# Side-chain swaps in a minibinder against a DUF937 protein

The target is a DUF937 domain-containing protein from Methylothermaceae, and the sequence used here may be one domain of it.

Target sequence: MNLLNLILENGGDAIISQMAKKVGLPENQASQVLSMLVPALGQGLKRNLNDPSQLGNLVNKMAQGNVQEVLDKPEVLAQDETIQEGNSILGQLFGSKDVSRAVASQVAEKAGTDPSIIKQLLPMVATLAMGALGKEGQKRGAINPNNPTAVVEETSITATFMEFLDMDDDGSVVDDIFNIARKFL

Its site is built from helices and mixes nonpolar side chains, including Val99, Val174, Ile177 and Phe178, with charged ones such as Lys46, Arg47, Asp166 and Asp170. The binder is a 70-residue miniprotein that meets this surface with its first and third helices.

Starting design: DELIIDYDYMRRLYDEGNYAETAAYADNYIREALEKGKYTEKEEKNLARAPIFYLIFSGKAAEQALKENQ

Computed backbone of the complex, before any changes:
């Protein structure tokens, strides 16, 4: 099972509908965008899992009730508070706005849409990803919802989340970014 | 002087499994370009793409490190 499947199993079809409605995309195109954004966020998540100084912050964000709530109440995805939390998550996962802009540009090119639309979706997807991992981490006992910062066993946390972040199709993405870059030489 | 990114070299580092060095190469290009402050058309396009290389390869490097601890 991968992170995208985890998000969709926890949130259902309403996630796609809410994303599509907010930005004015057809649902099939919003689904395509989601499938490209989740792996990009997965790379930032792996980097944070491998950094002991950031692991506690990551787990704390995953355990927040307002972050997990978006999977139960997808209508809140577009609310200002959810967007603000999503932007905070993006800052932690990507580290800079340059990375966010580059991801938005590449996804927009591949999906045939405007990068500004992808920039609106990114914080929503970031919150969904963290909420889904937070729910699963609590279900598996890797996160203690009563004291999430006390559950910083690096091996147990990383083993649990790497199950969803070990994606099989990284080679196609790497080929794509090298092929796109070569067009501009 | 115009900053050059060697995509063939970067691909060889990746193919060799040297993901940390690949990420560092991209990160170094970004830092040098930002210090320069003015860009040619080529540099501007490369700077727009380099953060994605950094993201992908730093993620791959982290994955490799996590697996090696097992």
């Amino acid at each position: 099972m991968n992170l995208l499947n985890l998000i969709l199993e926890n949130g259902g079809d309403a996630i796609i509908s809410q994303m599509a409605k907010k930005v004015g995309l057809p649902e099939n195109q919003a689904s395509q965008v989601l499938s490209m954004l989740v792996p990009a966020l997965g790379q930032g998540l792996k980097r944070n899992l491998n950094d002991p100084s950031q692991l506690g912050n990551l787990v704390n964000k995953m355990a927040q009730g307002n972050v997990q709530e978006v999977l139960d109440k997808p209508e809140v995805l577009a609310q200002d508070e959810t967007i603000q939390e999503g932007n905070s998550i993006l800052g932690q996962l990507f580290g800079s706005k340059d990375v966010s802009r580059a991801v938005a540009s590449q996804v927009a090119e591949k999906a045939g849409t405007d990068p500004s639309i992808i920039k609106q979706l990114l914080p929503m997807v970031a919150t969904l990803a963290m909420g889904a991992l937070g729910k699963e981490g609590q279900k598996r006992g890797a996160i203690n919802p009563n004291n999430p910062t006390a559950v910083v066993e690096e091996t147990s946390i990383t083993a649990t989340f790497m199950e969803f972040l070990d994606m099989d199709d990284d080679g196609s993405v790497v080929d794509d970014i090298f092929n796109i870059a070569r067009k501009f030489l | 002087d115009e900053l050059i990114i060697d995509y063939d070299y970067m691909r060889r580092l990746y193919d060799e499994g040297n993901y940390a060095e690949t990420a560092a190469y991209a990160d170094n290009y970004i830092r040098e370009a930002l210090e320069k402050g003015k860009y040619t058309e080529k540099e501007e396009k490369n700077l727009a793409r380099a953060p994605i290389f950094y993201l992908i390869f730093s993620g791959k490097a982290a994955e490799q490190a996590l697996k090696e601890n097992q």

All structures and binding effects here are model predictions, and experiments might show something different. Each variant is made from, and compared with, the best design so far, called the parent. Swapped residues always belong to the binder, and the residues they contact belong to the target.

## 1. Positions 57 and 63

This variant changes phenylalanine 57 to glutamine and glutamate 63 to aspartate, both in helix 3. Phe57 rests on the target's Val174 and Phe178. Glu63 forms a salt bridge with Lys46 and touches Met162, close to the like charges of Asp166 and Asp170.

Predicted binding is weaker, and the parent stays. The variant cannot be placed reliably on the target. Glutamine may suit the nonpolar patch poorly, or the shorter aspartate may struggle to reach Lys46.

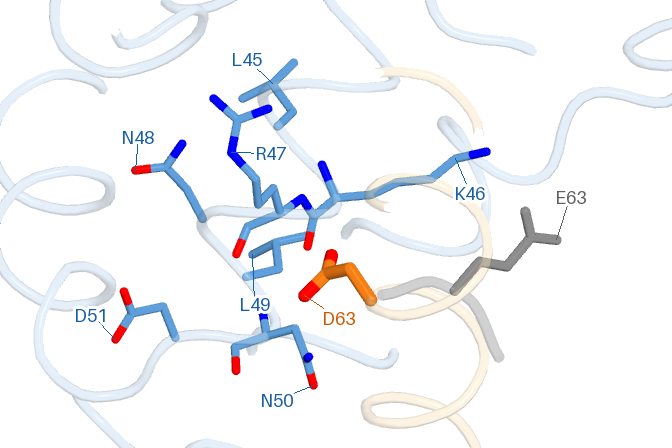
Glutamate 63 to aspartate, overlaid on the parent's pose near target Lys46 and Asn50, with the old side chain gray, the new one orange and target residues blue. Dashes in these pictures mark polar contacts in a single prediction; a bond that most other predictions lack is treated as absent in the text.

## 2. Positions 53 and 66

The swaps are phenylalanine 53 to leucine and leucine 66 to arginine. In the parent, Phe53 meets the target's Ile177 and Phe178, while Leu66 sits among Leu49, Asn50, Thr158 and Met162.

The pair weakens predicted binding and is dropped. Its position on the target is uncertain, but losing an aromatic ring and putting a charge in a largely nonpolar niche are both plausible costs.

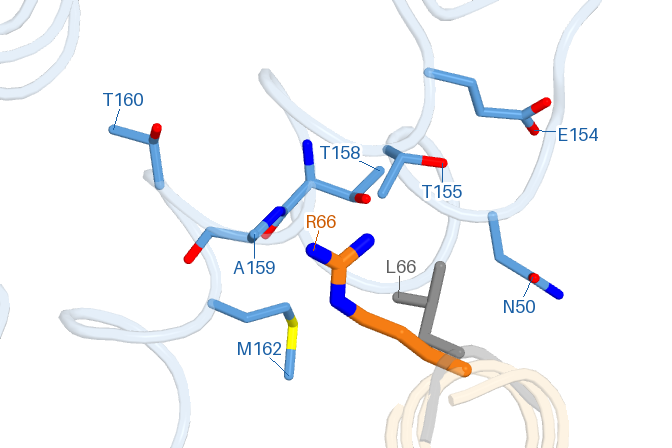
Leucine 66 to arginine, overlaid on the parent's pose near target Asn50, Thr158 and Met162.

## 3. Positions 53 and 62

Phenylalanine 53 to leucine now accompanies alanine 62 to lysine. Phe53 contacts the target's Ile177 and Phe178, and Ala62 lies against Lys46 and Asn50.

Binding is again predicted to be weaker, so the parent is retained. No dependable arrangement of the complex emerges. Lysine could crowd or repel the target's Lys46. Leu53 is also suspect, being shared with the previous variant, but neither variant isolates it.

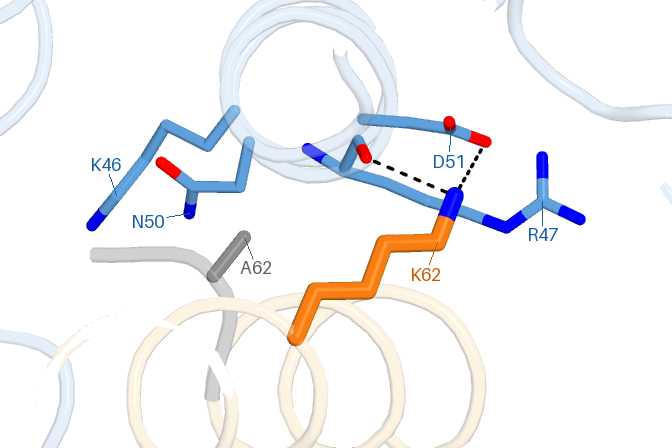
Alanine 62 to lysine, beside target Lys46, Arg47 and Asn50.

## 4. Positions 54 and 66

Here the changes are tyrosine 54 to glutamate and leucine 66 to isoleucine. Tyr54 only grazes the target's Arg47, and Leu66 occupies the niche formed by Leu49, Asn50, Thr158 and Met162.

Predicted binding is much stronger, and this variant becomes the parent. Glu54 forms a salt bridge with Arg47, Ile66 keeps leucine's partners, and the backbone of binder Lys60 gains a hydrogen bond to target Gln43. The new charge pair is an attractive explanation, although the swaps arrive together and neither can claim the gain alone.

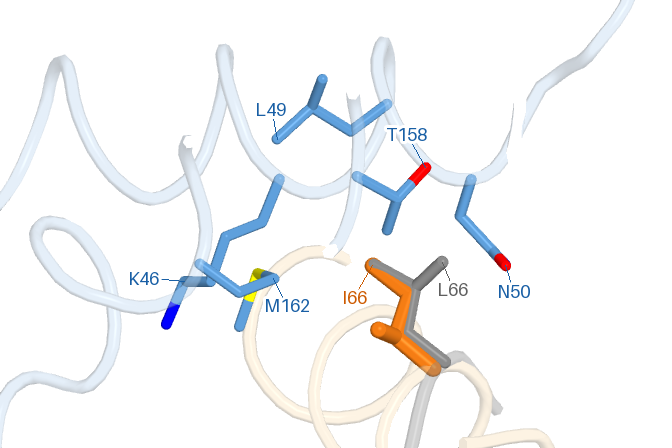
Leucine 66 to isoleucine, among target Leu49, Asn50, Thr158 and Met162.

## 5. Position 57

The single swap is phenylalanine 57 to threonine. In the current parent, the ring covers the target's Val174, Ile177 and Phe178.

The variant is rejected, with much weaker predicted binding. Thr57 holds no lasting contact with the target. It is probably too short and polar to cover this hydrophobic patch, a reading consistent with the earlier variant carrying glutamine here.

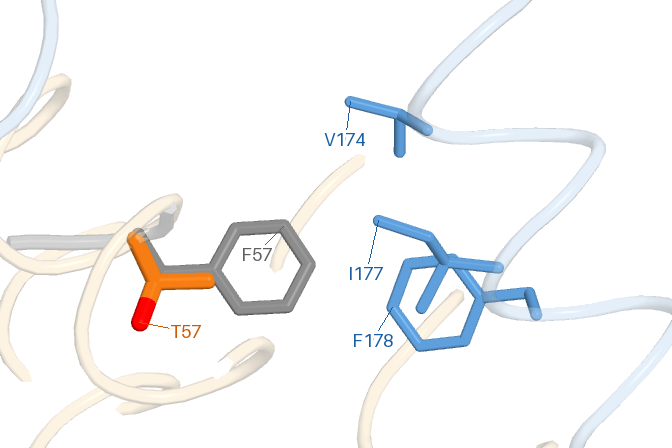
Phenylalanine 57 to threonine, with target Val174, Ile177 and Phe178.

## 6. Position 55

This variant changes leucine 55 to phenylalanine. The leucine nestles against the target's Gln43, Phe94 and Val99.

Predicted binding becomes much weaker, and Leu55 stays. The ring keeps those partners and also reaches Ala40, Gly44 and Arg47, while binder Ala62 loses touch with Arg47. More contact need not mean a better fit: phenylalanine may be too bulky here and shift the helix.

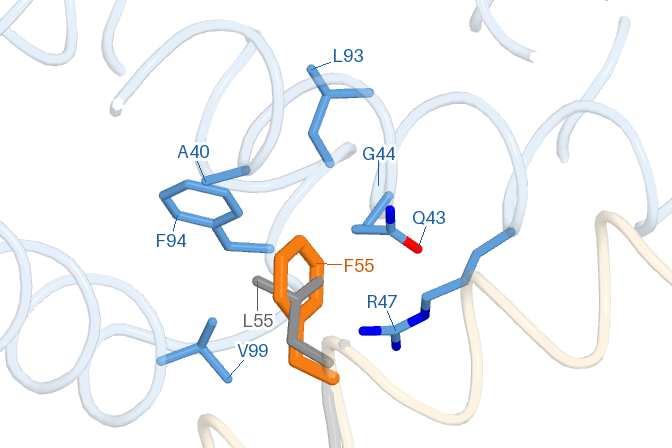
Leucine 55 to phenylalanine, surrounded by target Ala40, Gln43, Gly44, Arg47, Phe94 and Val99.

## 7. Position 52

The swap is isoleucine 52 to phenylalanine, at a position facing the target's Ala102, Val103, Gln106 and Ile177.

Binding is predicted to be stronger, making this the new parent. Phe52 keeps those contacts and extends to Val173, which binder Ile56 now also touches. The ring seems to fill nonpolar space that isoleucine leaves open. The gain comes even though binder Asp8 loses its salt bridge to Arg182 and binder Phe53 parts from Phe178 and Ala181.

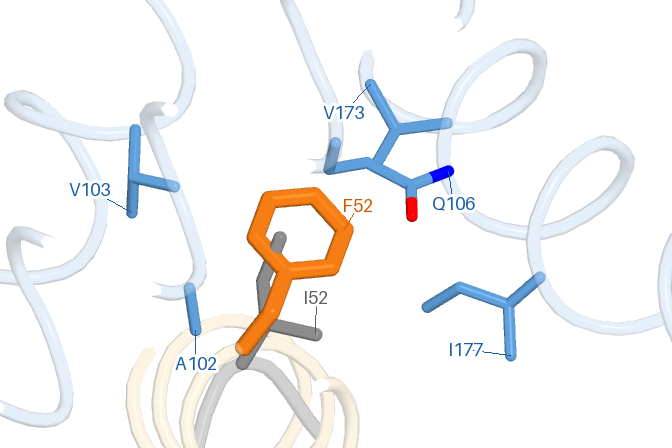
Isoleucine 52 to phenylalanine, among target Ala102, Val103, Gln106, Val173 and Ile177.

## 8. Position 47

The next change is leucine 47 to alanine in helix 3, where the leucine has no consistent target partner.

Predicted binding is essentially unchanged, and the parent stands. Alanine has no regular partner either, suggesting that this side chain contributes little to the interface.

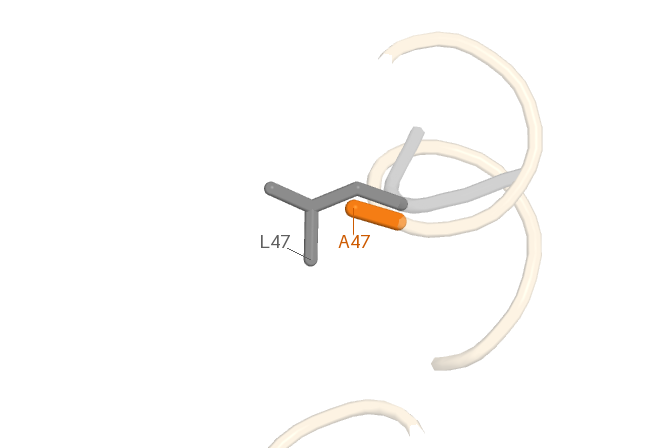
Leucine 47 to alanine, with no target residue near enough to show.

## 9. Position 18

This variant changes asparagine 18 to arginine in a loop. The asparagine makes no sustained contact with the target.

The swap is neutral for predicted binding and is not kept. Despite its length and charge, arginine finds no stable partner, presumably because the loop is too far away.

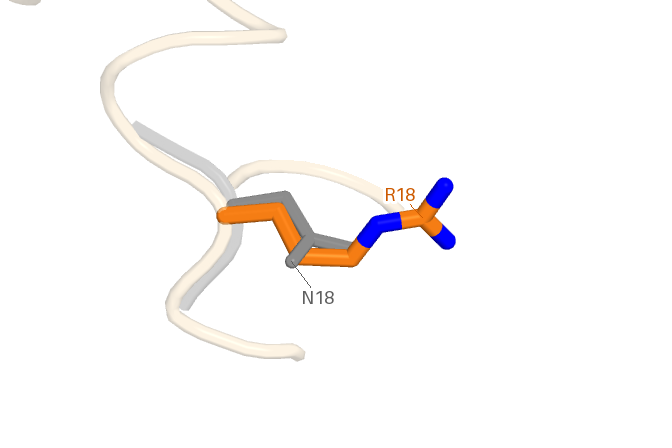
Asparagine 18 to arginine, with no target residue within drawing range.

## 10. Position 5

The swap is isoleucine 5 to leucine, at a loop position without persistent target contacts.

Predicted binding stays about level, so Ile5 remains. Leucine likewise stays off the interface, where a change in branching would be expected to matter little.

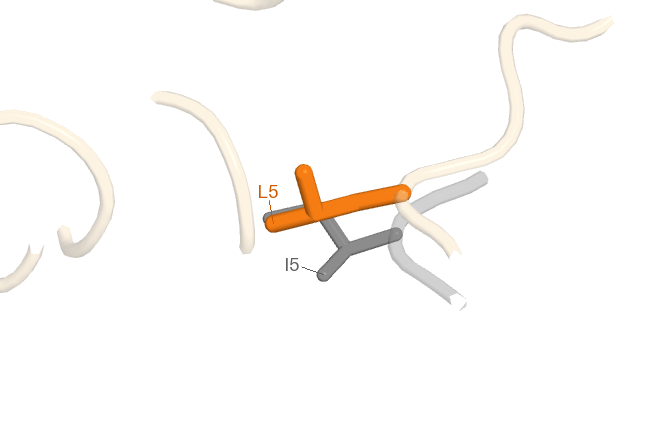
Isoleucine 5 to leucine, with no target residue close enough to appear.

## 11. Positions 38 and 48

This variant combines lysine 38 to glutamate with alanine 48 to leucine. Lys38, in a loop, has no regular target partner, and Ala48 in helix 3 just brushes Ala102.

The parent is kept, as predicted binding hardly moves. Glu38 remains unengaged, while Leu48 reaches the target's Ser105. A small polar residue at the rim probably offers leucine little hydrophobic surface to bury.

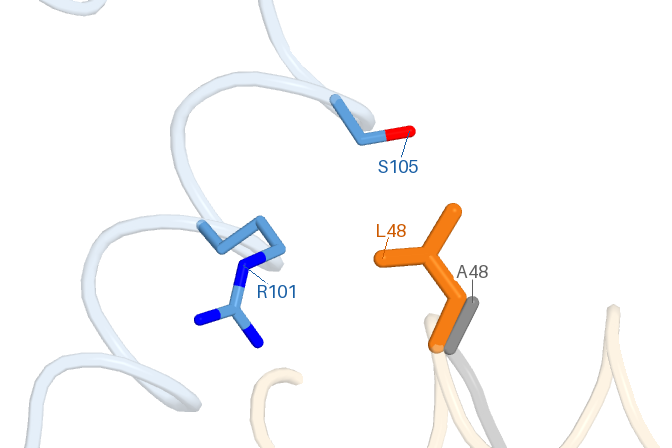
Alanine 48 to leucine, near target Arg101 and Ser105.

## 12. Position 49

The change is arginine 49 to asparagine. The arginine lies along the target's Ile180 and Phe184.

Weaker predicted binding leaves the parent in place. Asn49 makes a hydrogen bond to Gln106 instead, and binder Lys60 no longer presses against Asp170. Arginine's long chain and flat end can cover nonpolar surface, and the new hydrogen bond apparently does not replace that cover.

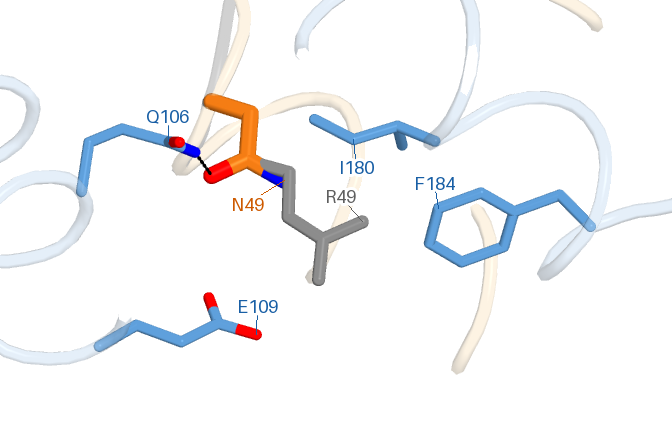
Arginine 49 to asparagine, with target Gln106, Ile180 and Phe184.

## 13. Positions 22 and 34

Both swaps fall in helix 2: threonine 22 to valine and leucine 34 to asparagine. Neither original residue consistently touches the target.

Predicted binding is comparable to the parent's, and neither swap is adopted. The new side chains also stay clear of the target. Binder Lys60 loses its close fit against Asp170, suggesting that this loss alone does not explain the previous result.

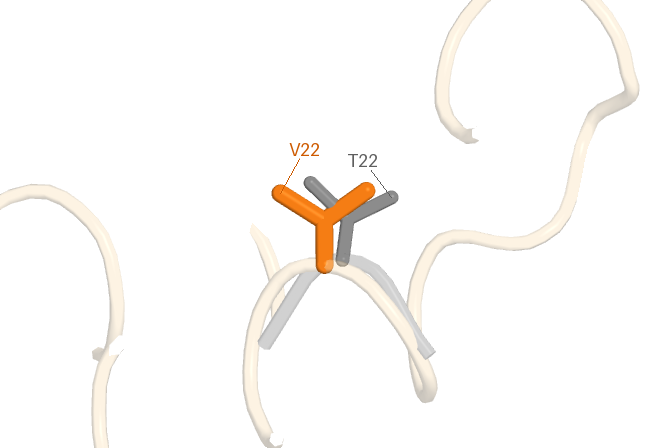
Threonine 22 to valine, with no target residue near enough to draw.

## 14. Positions 57 and 66

The swaps are phenylalanine 57 to leucine and isoleucine 66 to glutamate. Phe57 spans the target's Val174, Ile177 and Phe178, and Ile66 contacts Leu49, Asn50, Thr158 and Met162.

This combination is predicted to bind much more weakly and is discarded. The complex cannot be modelled with confidence. Leucine may cover too little of the first patch, and glutamate, like arginine earlier, may be costly to bury in the second. Their shares cannot be separated.

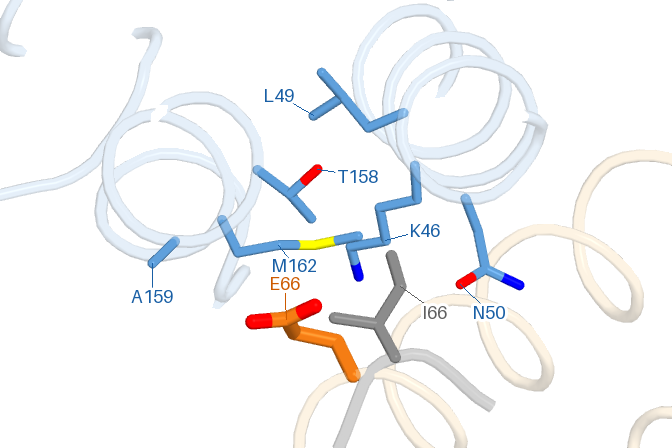
Isoleucine 66 to glutamate, near target Leu49, Asn50, Thr158 and Met162.

## 15. Positions 11 and 65

This variant pairs arginine 11 to asparagine with alanine 65 to asparagine. Arg11, in helix 1, forms a salt bridge with the target's Asp175 and leans on Phe178, while Ala65 skims Asn50.

Predicted binding comes out weaker, and the parent continues. Asn11 hydrogen-bonds to Arg182 and Asn65 to Asn50. Binder Tyr14 gains a hydrogen bond to Asp175, but binder Tyr7 leaves Phe178. Binder Ile56 trades Val173 and Ile177 for Val174 and a backbone hydrogen bond to Gln43. The added hydrogen bonds seem not to repay the lost charge pair and nonpolar contacts, though neither swap is isolated.

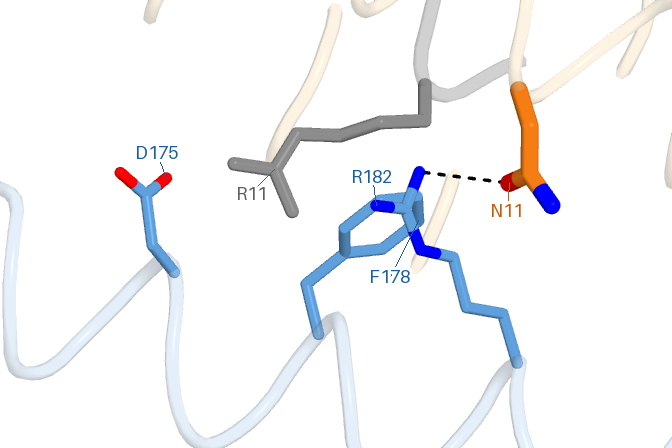
Arginine 11 to asparagine, with target Asp175, Phe178 and Arg182.

## 16. Positions 52 and 66

The changes, phenylalanine 52 to isoleucine and isoleucine 66 to leucine, restore starting residues. Phe52 touches the target's Ala102, Val103, Gln106, Val173 and Ile177, and Ile66 sits among Leu49, Asn50, Thr158 and Met162.

Predicted binding weakens, so the parent holds. Leu66 keeps the same partners, but Val173 is lost by both Ile52 and binder Ile56. Binder Arg49 gains Ala181, and binder Phe53 regains Phe178. Position 52 is the likelier cause, given its earlier effect alone, which leaves the choice between leucine and isoleucine at 66 unresolved.

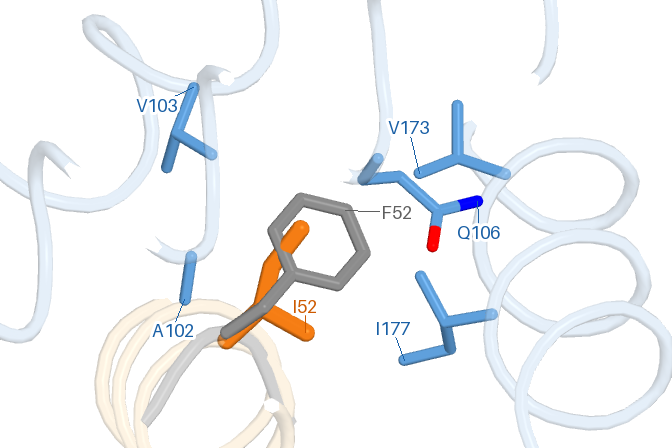
Phenylalanine 52 to isoleucine, among target Ala102, Val103, Gln106, Val173 and Ile177.

## 17. Position 34

The swap of leucine 34 to asparagine now appears alone. This helix 2 leucine has no lasting target contact.

There is no appreciable change in predicted binding, and the parent is retained. Asn34 is equally detached, supporting the view that this position lies outside the interface.

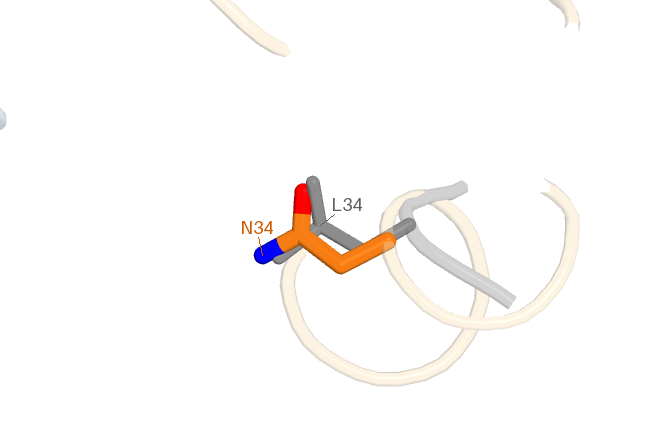
Leucine 34 to asparagine, with no target residue close enough to show.

## 18. Position 51

This variant changes proline 51 to alanine. The proline, in helix 3, fits against the target's Asp98, Val99 and Ala102.

Predicted binding is much weaker, and Pro51 stays. Alanine only grazes those residues. Binder Phe52 loses Ala102, and binder Ile56 loses Val173 and Ile177, although binder Asp8 and Phe53 recover Arg182 and Phe178, respectively. Proline's ring probably supplies both a snug contact and a backbone constraint that positions its neighbours.

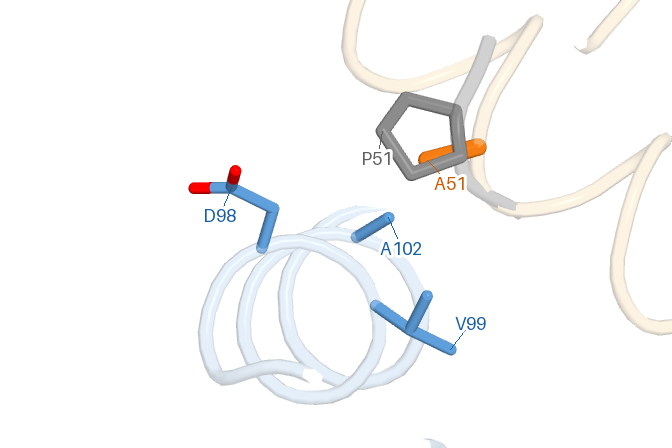
Proline 51 to alanine, beside target Asp98, Val99 and Ala102.

## The resulting design

The best design overall is variant 7, which carries tyrosine 54 to glutamate, leucine 66 to isoleucine and isoleucine 52 to phenylalanine. Its interface is modelled with confidence, and its predicted binding is much stronger than that of the starting design.

Final design: DELIIDYDYMRRLYDEGNYAETAAYADNYIREALEKGKYTEKEEKNLARAPFFELIFSGKAAEQAIKENQ

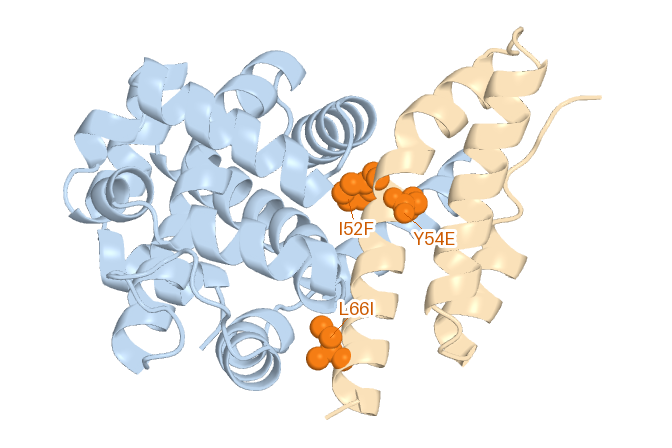
The whole final complex, with the target pale blue, the binder pale orange and the side chains that differ from the start as orange spheres.

## What the target wants from a binder

The predictions favor a hydrophobic face on helix 3 with each side chain sized to its place. The clearest preferences are proline at binder position 51, phenylalanine at 52 reaching target Val173, leucine at 55 against Phe94 and Val99, and phenylalanine at 57 over Val174, Ile177 and Phe178. Arginine at 49 appears useful for covering Ile180 and Phe184.

Paired swaps give more tentative support to phenylalanine at 53, alanine at 62 and a branched nonpolar residue at 66. They also point to complementary charges, with binder Glu54 facing target Arg47, Glu63 facing Lys46, and Arg11 facing Asp175. The swaps tried at binder positions 5, 18, 22, 34, 38, 47 and 48 make little predicted difference.

The predictions argue against smaller side chains at 51 and 57, extra bulk at 55 and, less certainly, a charge at 66. They also discourage trading established nonpolar contacts or salt bridges for new hydrogen bonds at the rim.